# Reshaping a nanobody against a clostridial GTP cyclohydrolase

The target was a *Clostridium* protein annotated as GTP cyclohydrolase 1 type 2, possibly a single domain of it.

Target sequence: MNYTKVKFEIYLPFDFVEKLREGINRTGALTVGKYDNCISITEVSGYYRPLKGSDPYLGKANSLSIQKEAKMEFTCSKDLALEVINVIKNIHPYEEPVYNIIPVIN

Starting nanobody: EVQLVESGGGLVQAGESLRLSCAASGSNSTFNREGWYRQPPGKQREGVAAIFSNGRAKYAESVKGRFAISKANAKNTVYLQMNSLRPEDTAVYYCKVILNGTGYWGQGTQVTVSS

The site combined helical patches around target Asp15 and Lys89 with loops spanning Asp55 to Lys60 and His92 to Glu95. Numbering runs sequentially along each chain, without an antibody numbering scheme. Every structure and binding effect described here was computed rather than measured.

Each candidate carried replacements in the nanobody and was compared with the incumbent, the best design up to then.

## Arg33Gly and Arg56Lys

In CDR1, Arg33 lay against target Tyr57 and hydrogen-bonded to the backbone of target Pro93. In CDR2, Arg56 formed a salt bridge with target Asp15.

The candidate was predicted to bind worse, and no reliable complex emerged. Glycine has no side chain to cover a tyrosine ring, and lysine offers fewer hydrogen bonds than arginine, so either could have contributed.

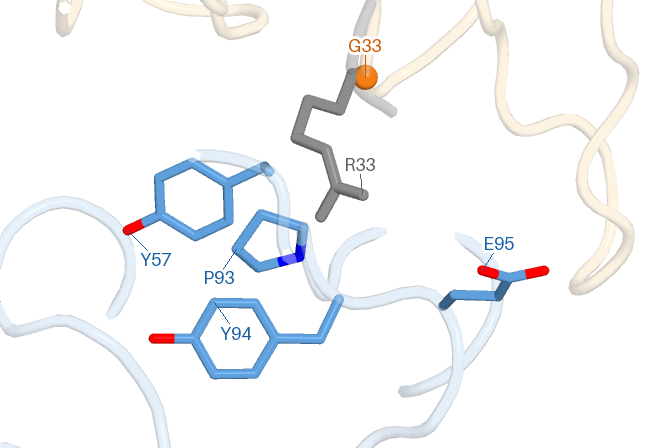
Arg33Gly is overlaid on the earlier pose near target Tyr57 and Pro93, with the old side chain gray, the new orange and target residues blue. Throughout, dashed lines are the polar contacts of just the one model drawn; some don't hold up in repeat predictions, and the text doesn't count them.

## Asn32Ala and Asn54Arg

Asn32 in CDR1 hydrogen-bonded to the target backbone at Lys89, Asn90 and His92, while Asn54 in CDR2 rested on target Phe16.

By the model, binding became less likely, and the placement was uncertain. Alanine cannot make those side-chain hydrogen bonds, though the larger arginine may also have fitted poorly.

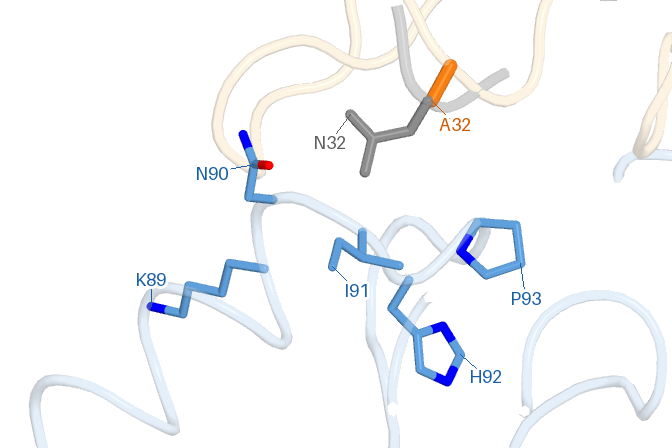
Asn32Ala is overlaid on the earlier pose beside target Lys89, Asn90 and His92.

## Lys58Val and Ile98Glu

Lys58 in CDR2 only grazed target Tyr57 and Leu58. Ile98 in CDR3 leaned on target Glu95.

This pair was predicted to bind worse and yielded no dependable pose. Placing one glutamate against another plausibly caused repulsion, but the valine's share was unknown.

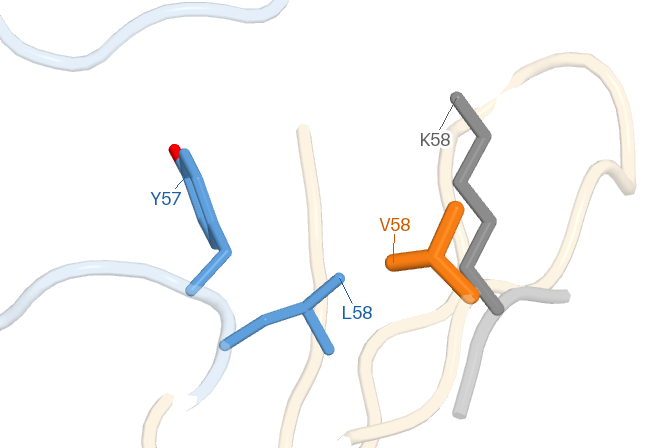
Lys58Val is shown with target Tyr57 and Leu58.

## Asn54Thr

Asn54 sat against the ring of target Phe16.

With threonine there, predicted binding was about the same, and the incumbent stayed. Threonine rested on the same ring, suggesting that either small polar residue could serve.

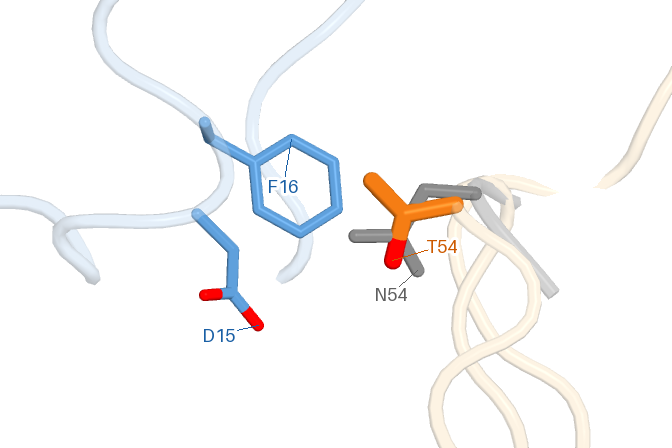
Asn54Thr is shown with target Asp15 and Phe16.

## Ser53Pro and Tyr59His

Both CDR2 residues were peripheral, Ser53 brushing target Phe16 and Lys19, and Tyr59 brushing target Leu58.

The model rated this candidate less likely to bind and could not place it securely. Such faint contacts did not explain the loss, although proline may have distorted the loop.

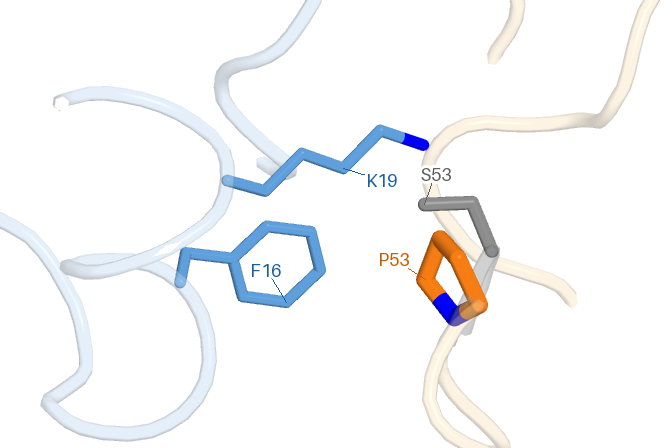
Ser53Pro is shown with target Phe16 and Lys19.

## Asn32Thr and Ile98Pro

Asn32 held the target backbone around Asn90, and Ile98 contacted target Glu95.

Predicted binding worsened, with no trustworthy pose. Threonine is shorter than asparagine and lacks its amide, while proline constrains the backbone, so either loop might have lost its fit.

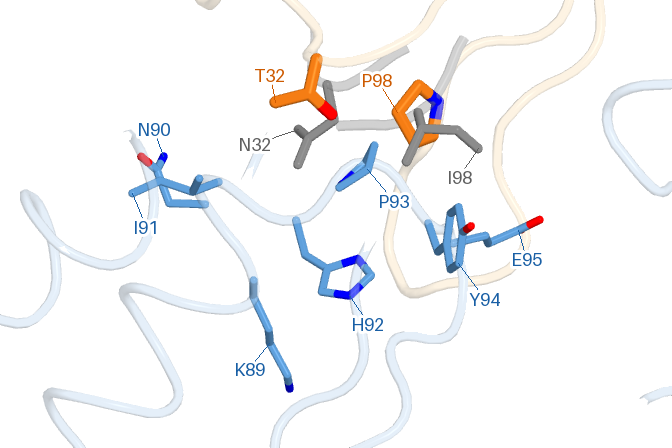
Asn32Thr and Ile98Pro are overlaid on the earlier pose along target Lys89 to Glu95.

## Ser53Ala and Arg56Pro

Ser53 lay at the fringe of target Phe16 and Lys19, and Arg56 paired with target Asp15.

The candidate was less likely to bind, by the model, and its position was unresolved. Proline cannot form the salt bridge, a plausible cause that could not be separated from the alanine's effect.

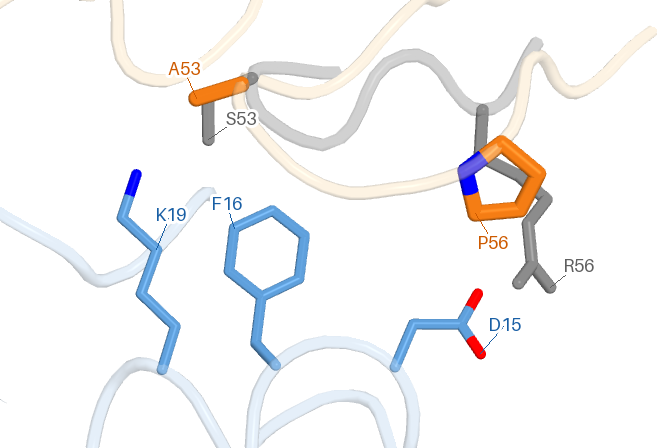
Ser53Ala and Arg56Pro are shown with target Asp15, Phe16 and Lys19.

## Tyr59Val and Asn100Arg

Tyr59 scarcely reached target Leu58. Asn100 in CDR3 made a hydrogen bond to target Asn90.

This candidate was predicted to bind better and became the incumbent. Arg100 hydrogen-bonded to both Asn86 and Asn90 on the target helix and lay along its Lys89. Val59 remained peripheral, and framework Glu46 gained contact with target Gly59. Arginine's reach and multiple hydrogen-bond donors offered a likely explanation, although the replacements were tested together.

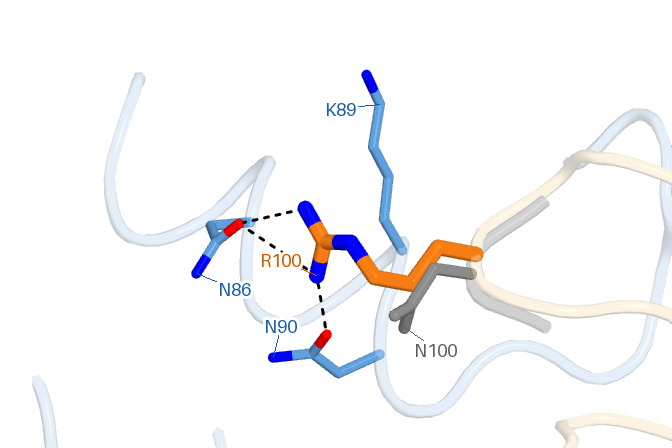
Asn100Arg is shown with target Asn86, Lys89 and Asn90.

## Gly101Glu

Gly101 in CDR3 made only glancing contact with target Glu95.

Glutamate made binding more likely, by the model, and this candidate took over as incumbent. The new side chain nestled against target Lys89 and Pro97, apparently filling space that glycine had left empty. Its negative charge may also have eased the proximity of Arg100 to that positive lysine, now seen in the model. Glu46 lost its contact with target Gly59.

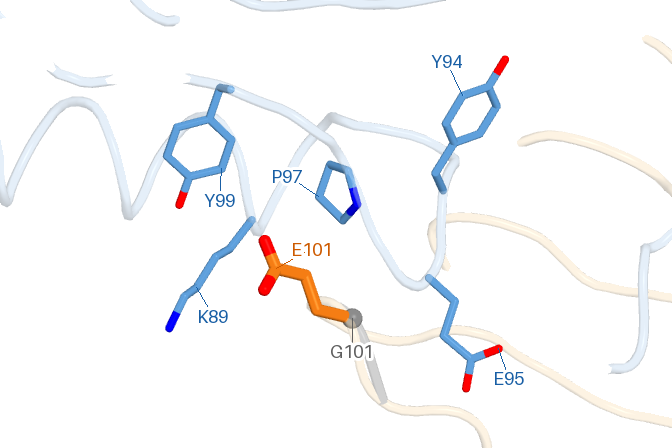
Gly101Glu is shown with target Lys89, Glu95 and Pro97.

## Arg100Trp and Thr102Tyr

Arg100 linked target Asn86 and Asn90, while its CDR3 neighbor Thr102 hardly met target Glu95.

The candidate was predicted to bind far worse, with no credible complex. Tryptophan could not readily reproduce arginine's hydrogen bonds, and two bulky rings may have crowded the loop.

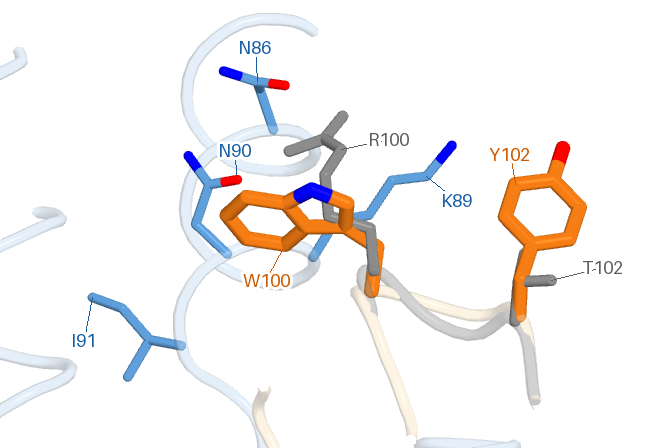
Arg100Trp and Thr102Tyr are overlaid on the earlier pose near target Asn86, Lys89 and Asn90.

## Arg56Lys and Val59Tyr

Arg56 packed and paired with target Asp15, and Val59 skimmed target Leu58.

By the model, this combination was far less likely to bind. Yet Lys56 kept both interactions, and the restored Tyr59 stayed peripheral. Elsewhere, Ala50 lost contact with target Tyr57, and Arg100 with target Lys89. The interface may have shifted, but the local contacts did not explain so large a drop.

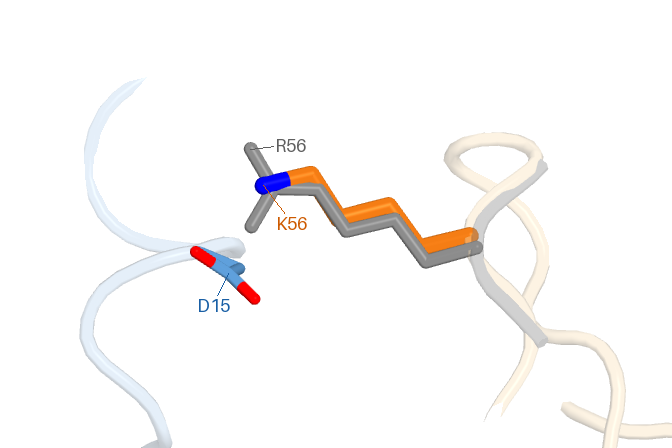
Arg56Lys is shown with target Asp15.

## Asn54Thr and Lys58Glu

Asn54 rested on target Phe16, and in this incumbent Lys58 lay against target Leu58.

Predicted binding improved, making this the new incumbent. Thr54 kept the Phe16 contact and added packing and a hydrogen bond with target Asp15, while Glu58 still touched the target leucine. Asn32 gained packing on target His92, and Ser53 lost a hydrogen bond to target Lys19. Because threonine alone had been neutral earlier, the gain may have depended on Glu58 or the intervening replacements.

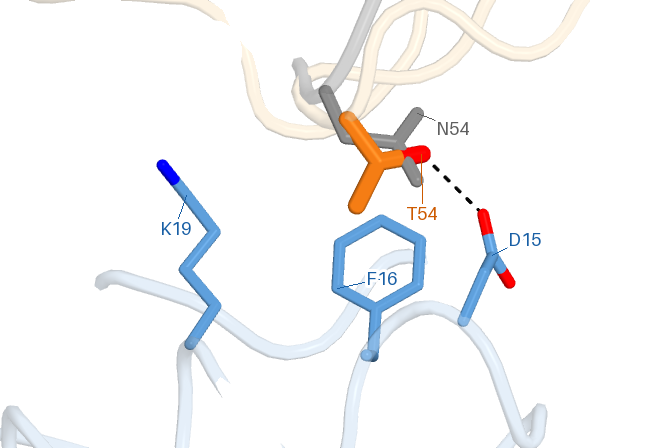
Asn54Thr is shown with target Asp15, Phe16 and Lys19.

## Arg56Lys and Arg100Gln

Arg56 engaged target Asp15, and Arg100 spanned target Asn86, Lys89 and Asn90.

Together the replacements were predicted to bind far worse. Lys56 retained the salt bridge without the packing, and Gln100 no longer bonded to Asn86. Thr54 lost its hold on target Asp15 and Asn32 its packing on target His92, though Ser53 regained its bond to target Lys19. Both helical patches seemed to have loosened.

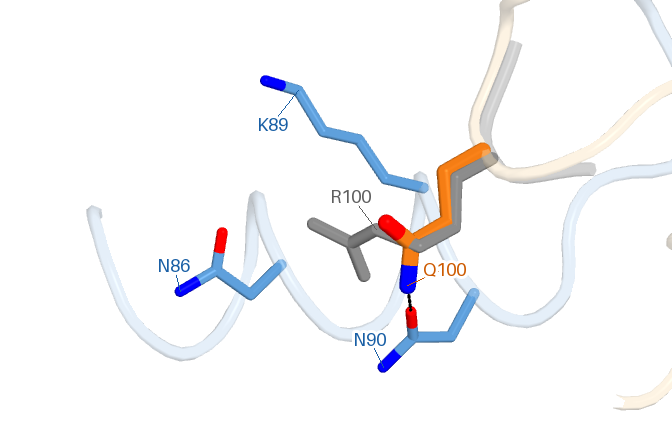
Arg100Gln is shown with target Asn86, Lys89 and Asn90.

## Thr54Gly and Glu101Gly

Thr54 contacted target Asp15 and Phe16, while Glu101 lay on target Lys89 and Pro97.

The model found this candidate far less likely to bind. Gly54 made no steady contact and Gly101 only faint ones. Ser53's renewed bond to target Lys19 evidently could not offset the missing side chains, and the glycines may also have made the loops floppier.

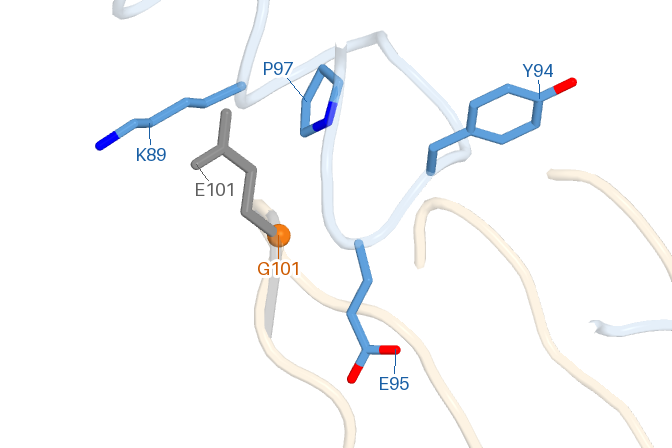
Glu101Gly is shown with target Lys89, Glu95 and Pro97.

## Arg100Tyr

Arg100 hydrogen-bonded to target Asn86 and Asn90, despite lying near the like charge of target Lys89.

The tyrosine version was predicted to bind worse. It preserved the packing and the Asn86 bond but lost the bond to Asn90. This single replacement suggested that bonding to both asparagines mattered more than relieving the repulsion.

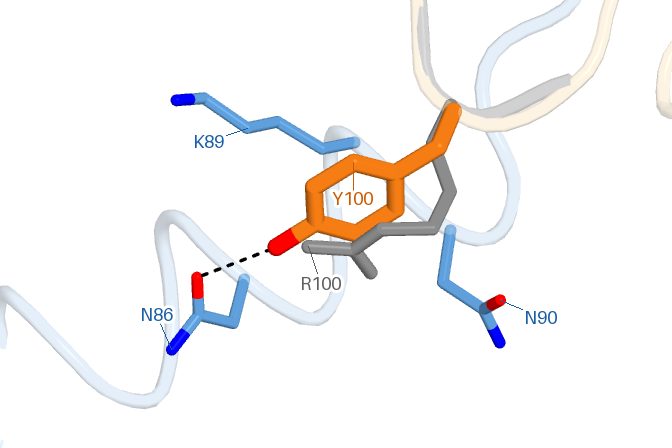
Arg100Tyr is shown with target Asn86, Lys89 and Asn90.

## Phe52Tyr and Arg100Asn

Phe52 in CDR2 sat among target Phe16, Tyr57 and Pro93, and Arg100 bridged the two target asparagines.

Binding became far less likely, by the model. Tyr52 lost contact with Tyr57, and Asn100 scarcely reached the helix. Arg33 also lost its bond to target Pro93, and Gln44 its contact with target Lys60. The added hydroxyl may have disturbed a hydrophobic cluster, while asparagine was probably too short to replace arginine.

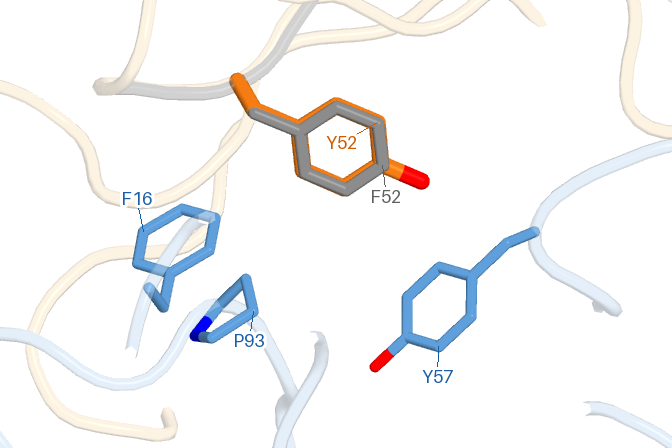
Phe52Tyr is shown with target Phe16, Tyr57 and Pro93.

## Val59Phe

Val59 lay at the edge of target Leu58.

Phenylalanine left predicted binding essentially unchanged, so the incumbent remained. The ring stayed peripheral, although Glu58 gained contact with target Tyr57. This position appeared to tolerate either hydrophobic side chain.

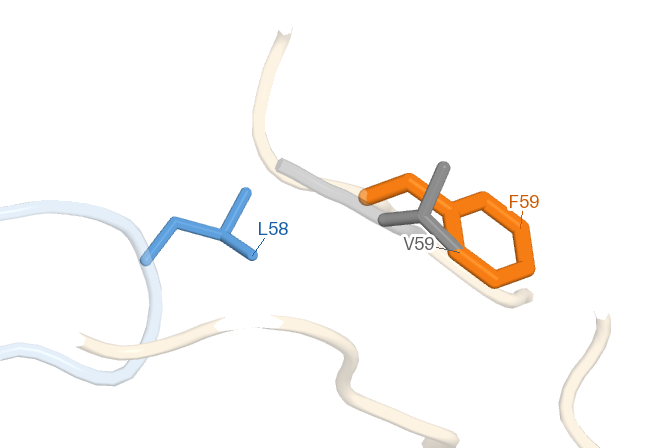
Val59Phe is shown with target Leu58.

## Asn32Asp and Phe52Gly

Asn32 bonded to the target backbone and packed on target His92. Phe52 filled the space among target Phe16, Tyr57 and Pro93.

The candidate was predicted to bind far worse and had no convincing pose. Aspartate cannot donate hydrogen bonds to backbone carbonyls as asparagine can, and glycine removed the ring entirely. Either loss could have been responsible.

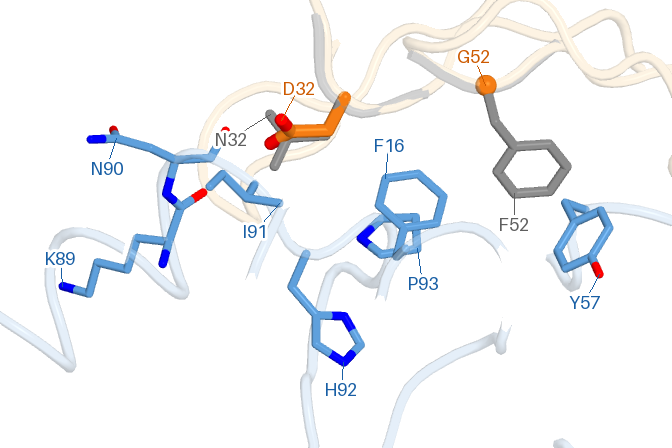
Asn32Asp and Phe52Gly are overlaid on the earlier pose near target Phe16, Tyr57, His92 and Pro93.

## What the predictions favored

The best design carried Asn54Thr, Lys58Glu, Tyr59Val, Asn100Arg and Gly101Glu. It was predicted to bind far better than the starting nanobody, with a confidently modelled interface.

Final nanobody: EVQLVESGGGLVQAGESLRLSCAASGSNSTFNREGWYRQPPGKQREGVAAIFSTGRAEVAESVKGRFAISKANAKNTVYLQMNSLRPEDTAVYYCKVILRETGYWGQGTQVTVSS

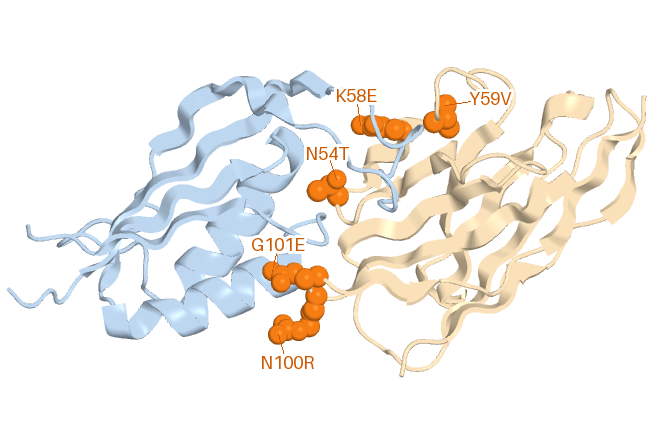
The whole final complex shows the target in pale blue, the nanobody in pale orange and the side chains that differ from the start as orange spheres.

The clearest evidence came from the nanobody's CDR3. The predictions favored a long hydrogen-bond donor, arginine, at 100 to reach target Asn86 and Asn90, and glutamate over glycine at 101 to cover target Lys89 and Pro97.

Paired replacements gave less direct support for the nanobody's amide at 32 against the target backbone, arginine at 33 over target Tyr57, phenylalanine at 52 in the hydrophobic cluster, and isoleucine at 98. Near target Asp15, the favored combination was a small polar residue at 54 and arginine at 56, accompanied by Glu58. Position 59 accepted valine or phenylalanine.

Other nanobody contacts went untested, including Lys96's salt bridge to target Glu95 and the framework's hold on the target loop from Asp55 to Lys60 through Tyr37, Arg45, Trp105 and residues nearby.

The predictions argued against stripping contacting side chains to glycine, introducing proline into these loops, or placing an acid at 98 against target Glu95. Even lysine for arginine at 56, though never tried alone, appeared only in candidates predicted to bind worse.